Designing a minibinder against a glycerophosphotransferase

The target is CDP-glycerol:poly(glycerophosphate) glycerophosphotransferase from Bacilli, possibly just one domain of it. Its binding site combines hydrophobic helix faces with neighbouring strands and loops, and the 68-residue starting binder meets it mainly through its second and third helices.

Target sequence: MIEHSIYTTFKLLSKLPNKNLIYFESFHGKQYSDNPKALYEYLTEHSDAQLIWGVKKGYEHIFQQHNVPYVTKFSMKWFLAMPRAKAWVINTRTPDWLYKSPRTTYLQTWHGTPLKKIGLDISNVKMLGKILKITKMALKKKANVGISSVT

Starting binder: MDEFEKIIKERDESFKELEKVFTPEEMEYIRKVADQIEERSKNDPELMKEAFDYLFSLARLAALVKNQ

A model of the two together, with the target as the first chain:
Amino acid sequence: MIEHSIYTTFKLLSKLPNKNLIYFESFHGKQYSDNPKALYEYLTEHSDAQLIWGVKKGYEHIFQQHNVPYVTKFSMKWFLAMPRAKAWVINTRTPDWLYKSPRTTYLQTWHGTPLKKIGLDISNVKMLGKILKITKMALKKKANVGISSVT
Amino acid sequence: MDEFEKIIKERDESFKELEKVFTPEEMEYIRKVADQIEERSKNDPELMKEAFDYLFSLARLAALVKNQ
Repeated sequence: MIEHSIYTTFKLLSKLPNKNLIYFESFHGKQYSDNPKALYEYLTEHSDAQLIWGVKKGYEHIFQQHNVPYVTKFSMKWFLAMPRAKAWVINTRTPDWLYKSPRTTYLQTWHGTPLKKIGLDISNVKMLGKILKITKMALKKKANVGISSVT
Repeated sequence: MDEFEKIIKERDESFKELEKVFTPEEMEYIRKVADQIEERSKNDPELMKEAFDYLFSLARLAALVKNQ
């Protein structure tokens, strides 16, 4: 019953245009840790998106101590953020009753990625950084040529 | 269609989607990692699918950051 209400609310809110917002959560909102923390810290320097953590009620002090933006799960602010996020970065399995818009990218990082299971020692931050570094270099080179052409 | 063939078809569909937003240089890196996934998980279709799903979800996150 409460789960059905959350599902319906997420489904309705997800019909609104996505925010430029990425939602992070580790261990059901009990920690600022693991793969989501590594990606969060990288993205604070490499993205203009709003970066916000979902935190279980009673665990907010951890995020306050780190000066990390957060919303308490199941609060009004959480309902205004998570359903409309353009991405979720989470290291635990989300419940089936938590509706995800098809427009929201879901990165399930696990607590030991599938790449690690196959012995491929490449971190998610290194992979993300490599892709984005190539893009930024190409855009910077194109912009510099354009500036040089204009007096 | 055997299970590996299905996974490879899904991989190719993901490549087609990503090619719409990434340059050939960016795709080269993504393909390199995908090739390593295939080689290292060739005897485990469930793990291969999990690893591809992970790679492609990370690439989609990169696409969102690229397009901001």

All structures and outcomes here are a prediction model's plausible guesses, not measurements. Each mutant is made from, and compared with, the best design so far, called the incumbent. Substitutions are always in the binder.

1. Binder Phe22, in a loop, rests against target Ile131, and Leu64, in the third helix, against target Lys86. What does Phe22His/Leu64Ile do? Result: The ranking is about the same, and the starting design stays. His22 only grazes target Ile131, while Ile64 keeps the lysine contact, suggesting that neither original side chain is essential.

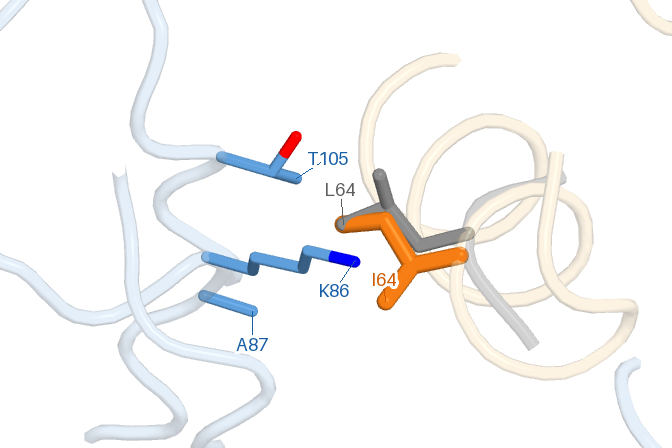
Leu64Ile beside target Lys86, Ala87 and Thr105, with the old side chain gray, the new one orange and target residues blue. Only one of the repeated predictions is pictured each time, with dashes for its possible hydrogen bonds; the text follows the consensus of the predictions, so the two can differ.

2. Binder Ile30, in the second helix, touches target Ile131, and the terminal Gln68 hydrogen-bonds to target Ser47 and the Asp48 backbone. How does Ile30Val/Gln68Tyr fare? Result: Predicted binding is far weaker. Val30 keeps its contact, and Tyr68 lies against target His46, Ser47 and Asp48 without hydrogen bonding. Losing those bonds is a plausible cause, though the smaller valine may contribute.

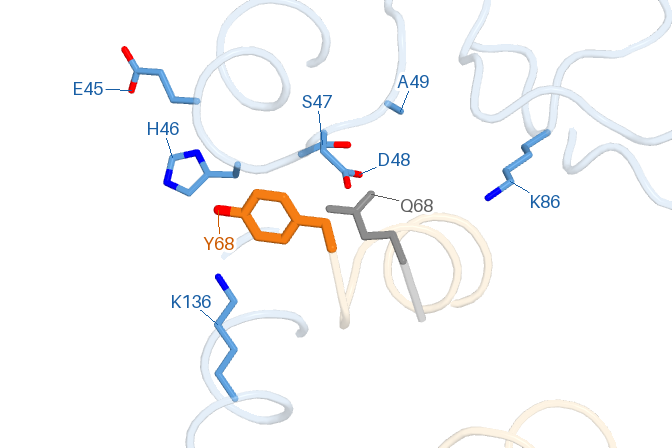
Gln68Tyr near target His46, Ser47 and Asp48.

3. Binder Glu50, in the third helix, touches target Pro114 and forms a salt bridge with target Lys117, while loop residue Thr23 has no steady contact. What if both change along with the first mutant's pair, giving Phe22His/Thr23Ser/Glu50Gln/Leu64Ile? Result: This mutant ranks higher, and all four substitutions carry forward. Gln50 gives up the salt bridge but touches target Trp110 as well as Pro114. Comparison with mutant 1 points to Thr23Ser, Glu50Gln or both; a neutral amide may sit more comfortably beside the tryptophan.

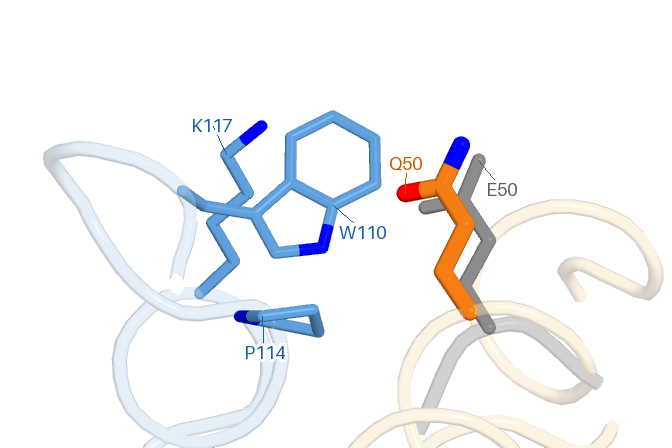
Glu50Gln with target Trp110, Pro114 and Lys117.

4. Binder Glu26, early in the second helix, touches target Ile134 and hydrogen-bonds to target Thr135. Leu58, in the third, meets target Leu107, Asn124 and Met127. What follows from Glu26Pro/Leu58Met? Result: Predicted binding is stronger, making this the incumbent. Pro26 keeps only the isoleucine contact, Met58 exchanges target Leu107 for Leu39, and binder Asp53 gains a hydrogen bond to target Trp110. Flexible methionine may fit the hydrophobic surface better, and proline often suits the start of a helix, but their effects cannot be separated.

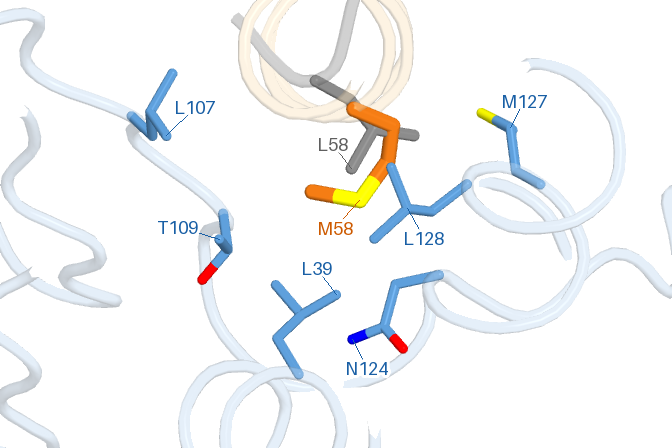
Leu58Met among target Leu39, Leu107, Asn124 and Met127.

5. In the binder's third helix, Leu47 lies against target Lys117 and Ile118, and Gln50 against target Trp110. Where does Leu47Ala/Gln50Phe rank? Result: It is about level with the incumbent, which stays. Ala47 scarcely reaches target Ile118, while Phe50 contacts target Trp110 and Pro114. Packing gained at one position may offset packing lost at the other.

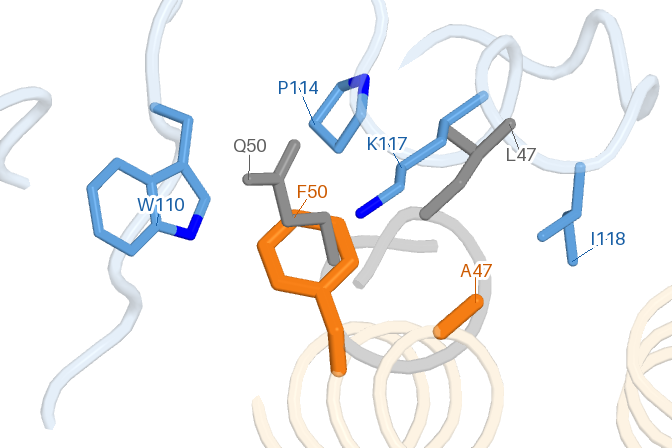
Leu47Ala/Gln50Phe with target Trp110, Pro114, Lys117 and Ile118.

6. Further along that helix, Leu55 touches target Met127, and Leu61 sits among target Leu39, Leu43, Leu107 and Leu128. What is the effect of Leu55Phe/Leu61Phe? Result: Predicted binding is essentially unchanged, and neither substitution is kept. Phe55 retains its partner, while Phe61 leaves target Leu39 and adds target Ile22, Ala87 and Val89. This hydrophobic patch seems to accept a ring without rewarding the extra bulk.

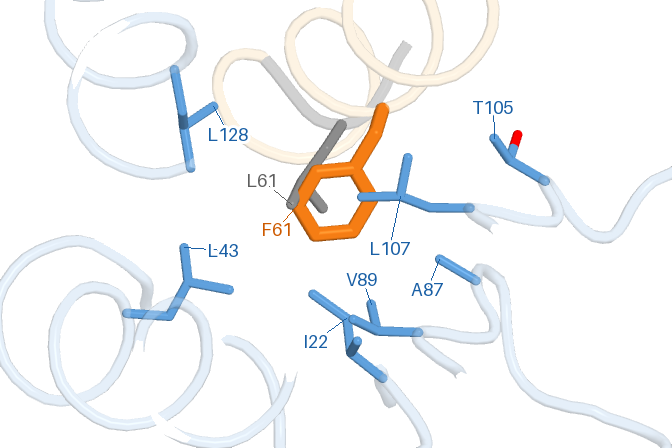
Leu61Phe among target Ile22, Leu43, Ala87, Val89, Leu107 and Leu128.

7. On the binder's second helix, Tyr29 covers target Lys130, Ile131 and Ile134, Gln36 touches target Leu120, and Arg40 hydrogen-bonds to the target backbone at Ile118 and Gly119. Asp53, on the third, bonds to target Trp110. How does Tyr29Glu/Gln36Glu/Arg40Lys/Asp53Asn compare? Result: It ranks lower. Glu29 forms a salt bridge with target Lys130 but loses target Ile131, Glu36 keeps its contact, Lys40 makes neither backbone bond, and Asn53 has no steady partner. The new charge pair apparently cannot make up for these losses.

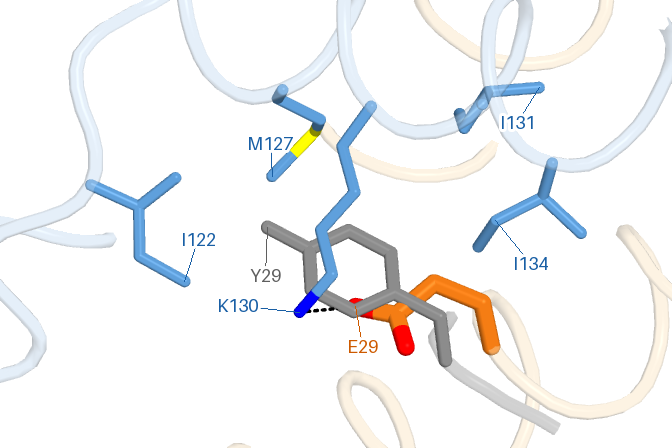
Tyr29Glu beside target Lys130, Ile131 and Ile134.

8. Binder Tyr29 spans target Lys130, Ile131 and Ile134, and Val65, late in the third helix, touches target Leu132. What happens with Tyr29Ile/Val65Phe? Result: The mutant ranks far lower. It has no reliably predicted placement on the target, so contacts cannot explain the drop. Crowding by phenylalanine and loss of the tyrosine ring are both possibilities.

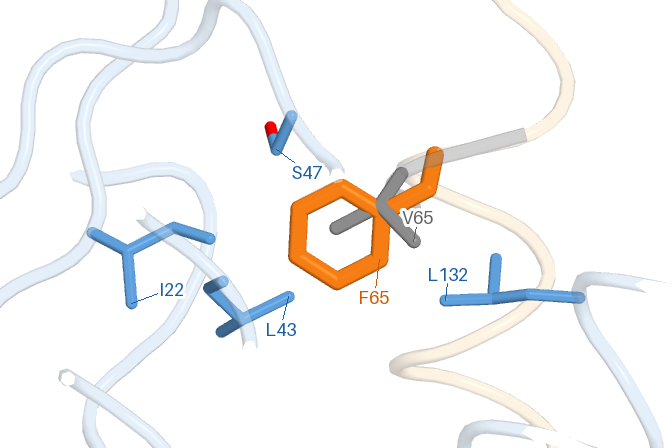
Val65Phe near target Ile22, Leu43, Ser47 and Leu132.

9. Binder Tyr54, midway along the third helix, contacts target Thr109, Pro114 and Leu115 and hydrogen-bonds to target Asn35 and the Asn124 backbone. Val65 meets target Leu132. What does Tyr54Asp/Val65His do? Result: Predicted binding is much weaker. Asp54 bonds to target Asn124 and the Trp110 backbone, and His65 to the backbone of target His46. These polar contacts probably replace hydrophobic packing poorly, though either substitution could be responsible.

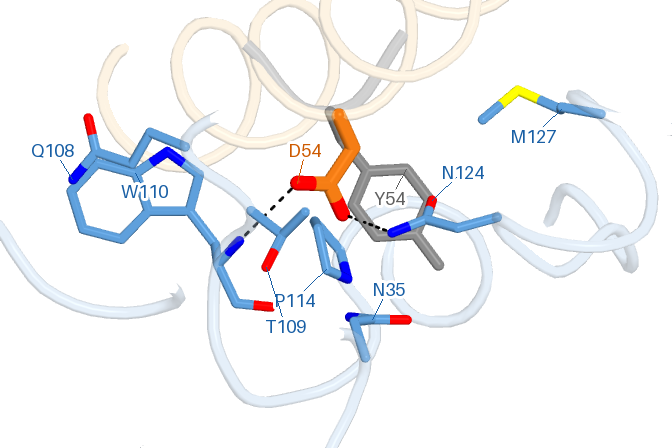
Tyr54Asp among target Asn35, Trp110, Pro114 and Asn124.

10. Binder Ala51, in the third helix, only brushes target Pro114, Leu115 and Ile118, while Tyr29 and Tyr54 make the contacts given above. How does Tyr29Ala/Ala51Met/Tyr54His rank? Result: Far lower, with no dependable model of the complex from which to read contacts. Shrinking both tyrosines may remove too much packing, and methionine may lack room.

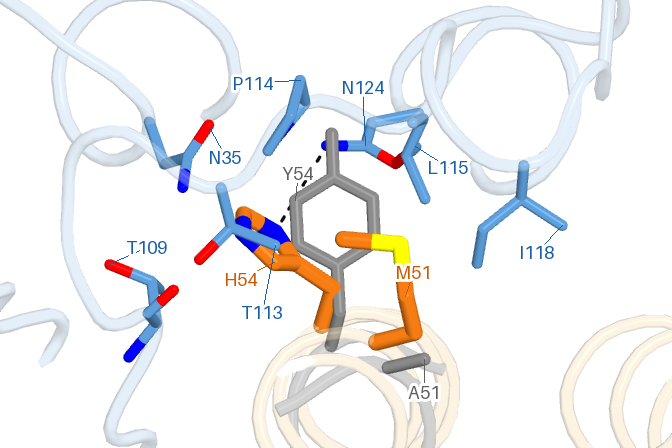
Ala51Met/Tyr54His with target Asn35, Pro114, Leu115, Ile118 and Asn124.

11. Binder Pro26 and Tyr29 both touch target Ile134, Met58 meets target Leu39, Asn124 and Met127, and Val65 meets target Leu132. What comes of Pro26Glu/Tyr29Phe/Met58Val/Val65Leu? Result: Predicted binding weakens. Glu26 regains its bond to target Thr135, Phe29 adds target Met127, and Leu65 adds target Leu43 and Leu128, while Val58 exchanges target Leu39 for Leu128. The contacts do not clearly explain the decline, although both substitutions from mutant 4 are gone.

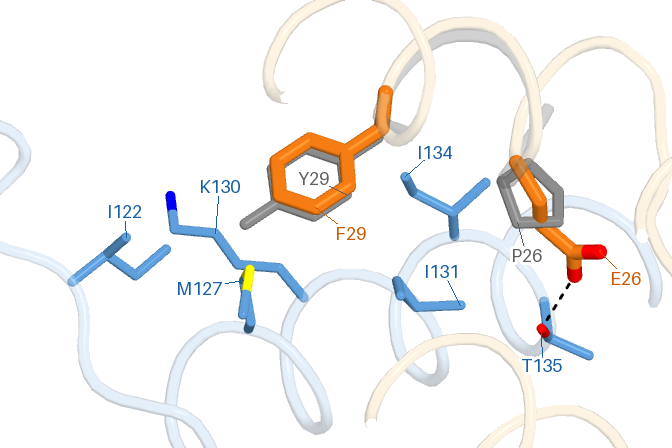
Pro26Glu/Tyr29Phe beside target Met127, Lys130, Ile131, Ile134 and Thr135.

12. Binder Ile30 touches target Ile131. In the third helix, Ser57 hydrogen-bonds to the backbone of target Gln108, and Arg60 lies along target Thr105 and Leu107. How does Ile30Glu/Ser57Asp/Arg60Lys fare? Result: It falls far below the incumbent, and its position on the target is uncertain. One possible reason is the cost of placing carboxylates against a hydrophobic side chain and a strand's backbone.

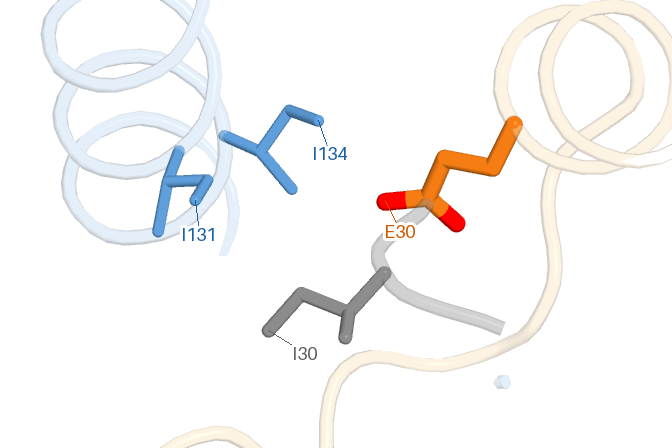
Ile30Glu near target Ile131 and Ile134, with the mutant laid onto the earlier design's pose.

13. Binder loop residue Asp44 has no steady contact, Leu47 touches target Lys117 and Ile118, and Val65 touches target Leu132. What is the effect of Asp44Asn/Leu47Asp/Val65Ile? Result: The mutant ranks higher and becomes the incumbent. Asp47 forms a salt bridge with target Lys117, to which binder Gln50 now hydrogen-bonds. Ile65 adds target Leu43, and Asn44 still lacks a steady partner. Charge pairing and fuller hydrophobic packing may both help, but neither is tested alone.

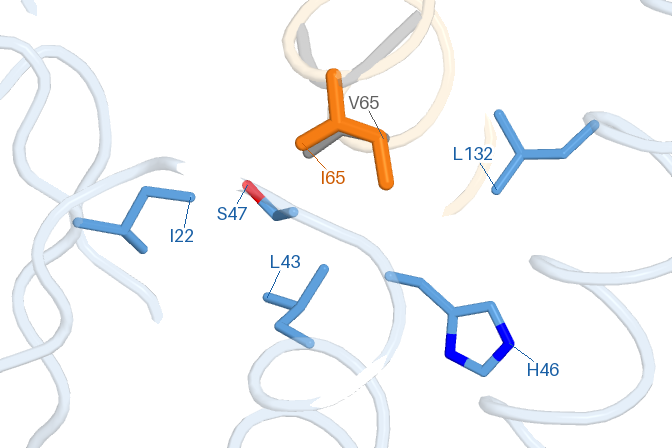
Val65Ile among target Ile22, Leu43 and Leu132.

14. Binder Asp53 hydrogen-bonds to target Trp110, Tyr54 to target Asn35 and Asn124, and Gln68 to target Ser47 and Asp48. Leu61 sits in the target's leucine cluster. Where does Asp53Ser/Tyr54Phe/Leu61Glu/Gln68Ile land? Result: Predicted binding is far weaker. All those bonds disappear, and Glu61 loses most of the cluster, bonding to the backbone of target Gln108 instead. Lost polar anchors and a charge at a hydrophobic position are both likely costs.

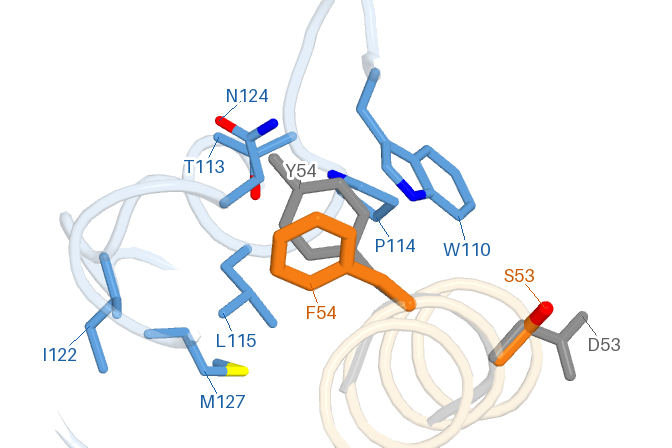
Asp53Ser/Tyr54Phe near target Trp110, Pro114 and Asn124, with the old binder laid onto the new pose.

15. At opposite ends of the binder's second helix, Glu25 touches target Ala138 and Ser41 touches target Ile118. What does Glu25Lys/Ser41Thr do? Result: It ranks lower. Both new residues keep the same partners, so the contacts offer little explanation. Repulsion between Lys25 and nearby target Lys142 is one possibility.

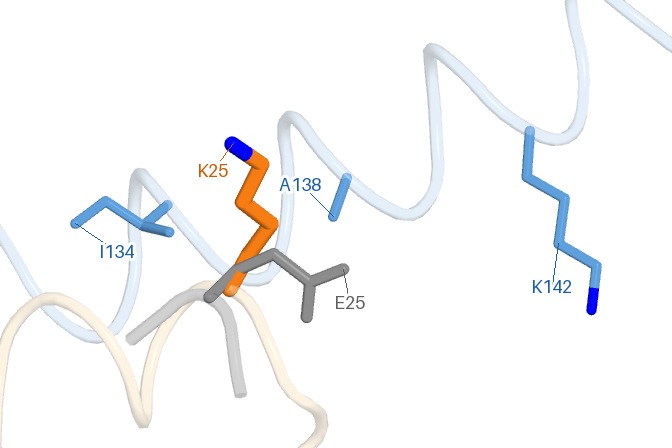
Glu25Lys with target Ile134, Ala138 and Lys142.

16. Binder Gln50 touches target Trp110 and bonds to target Lys117. On the same helix, Ala59 grazes target Ile131, and Lys66 grazes target Leu132 and Thr135. How does Gln50Asp/Ala59Arg/Lys66Ile compare? Result: Weaker binding is predicted. Ile66 settles against target Leu132, Thr135 and Lys136, and Arg59 remains marginal. Asp50 touches only target Pro114, and binder Asp53 also loses target Trp110, which may outweigh the added packing.

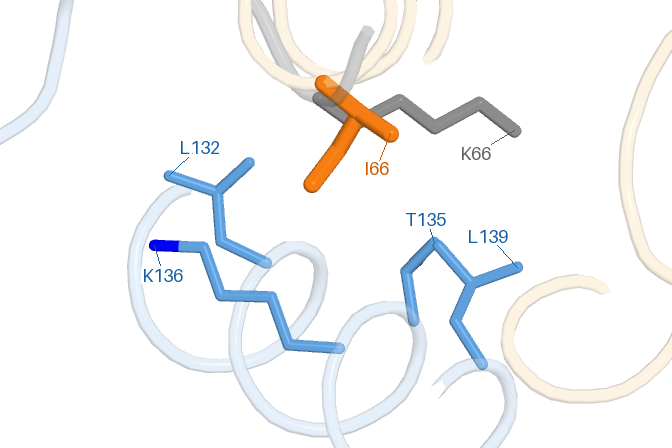
Lys66Ile beside target Leu132, Thr135 and Lys136.

17. Binder Gln36 touches target Leu120, Leu55 meets target Met127, Ile65 contacts target Leu43 and Leu132, and Gln68 bonds to target Ser47 and Asp48. What follows from Gln36Leu/Leu55Lys/Ile65Leu/Gln68Glu? Result: The ranking drops steeply, and no trustworthy arrangement of the complex emerges. The cause is unresolved, though a charge beside the target methionine or loss of the terminal glutamine's amide could contribute.

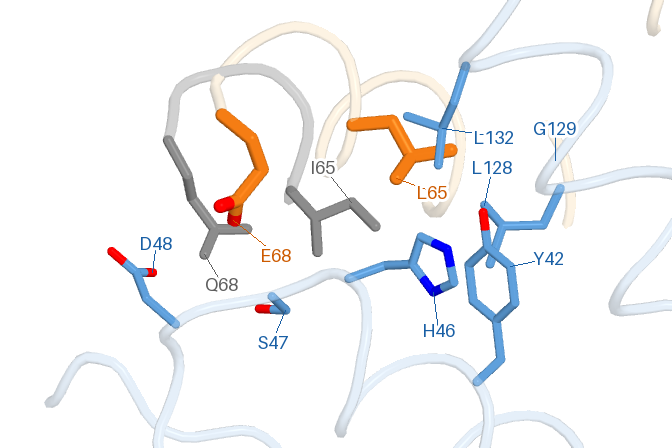
Ile65Leu/Gln68Glu near target Ser47, Asp48 and Leu132, with the mutant laid onto the earlier design's pose.

18. Binder Gln50 contacts target Trp110 and Lys117, while Ser57 touches target Leu107 and bonds to the backbone of target Gln108. What happens with Gln50Leu/Ser57Thr? Result: This mutant ranks lower. Leu50 touches only target Pro114, and Thr57 keeps the leucine contact but loses the backbone bond. Bonds from binder Asp53 to target Trp110 and from binder Tyr54 to target Asn35 also vanish, suggesting a disturbed polar network.

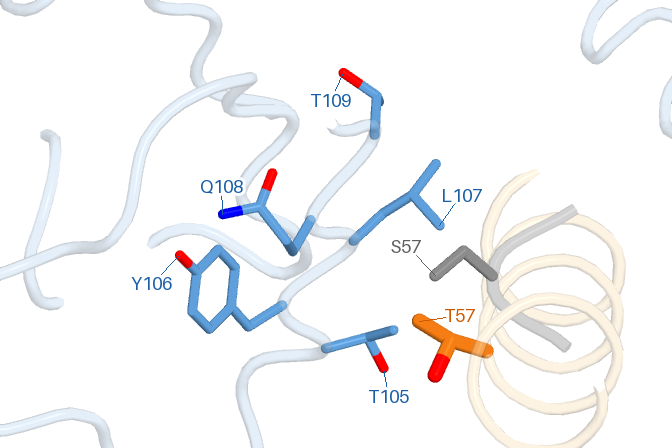
Ser57Thr beside target Tyr106, Leu107 and Gln108.

The best design overall is mutant 13, which carries Phe22His/Thr23Ser/Glu26Pro/Asp44Asn/Leu47Asp/Glu50Gln/Leu58Met/Leu64Ile/Val65Ile. It ranks far higher than the start, and its interface is predicted with confidence.

Final binder: MDEFEKIIKERDESFKELEKVHSPEPMEYIRKVADQIEERSKNNPEDMKQAFDYLFSMARLAAIIKNQ

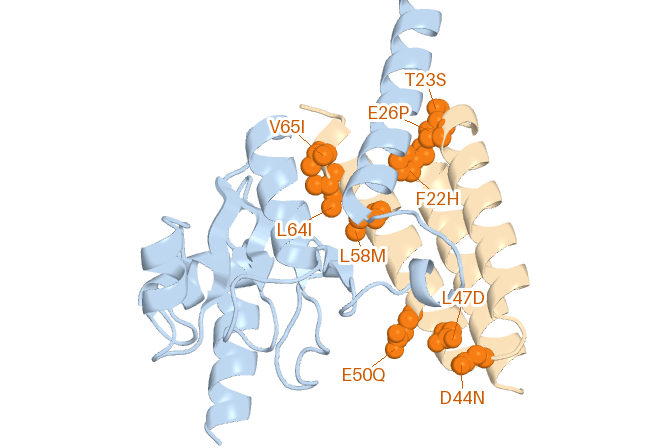
The final complex, with the target pale blue, the binder pale orange and side chains that differ from the start as orange spheres.

Because every mutant combines substitutions, what this target wants at any single position is an inference. The predictions favor a hydrophobic core, with binder Met58, Leu61 and Ile65 facing the surface formed by target Leu39, Leu43, Leu107, Met127, Leu128 and Leu132. Phenylalanine is tolerated at binder positions 55 and 61. They also favor tyrosine at binder position 29, lying across the target helix around Ile131, and at 54, where it combines ring packing with hydrogen bonds.

Around this core, the predictions favor well-matched polar side chains: Asp47 and Gln50 toward target Lys117, Asp53 toward target Trp110, and Arg40, Ser57 and Gln68 toward the target backbone. They disfavor combinations that replace either tyrosine or the terminal glutamine, put charges at binder positions 30, 55 or 61, or place a ring or leucine at 65. Extra contacts alone do not ensure stronger predicted binding, particularly when existing hydrogen bonds are lost along the way.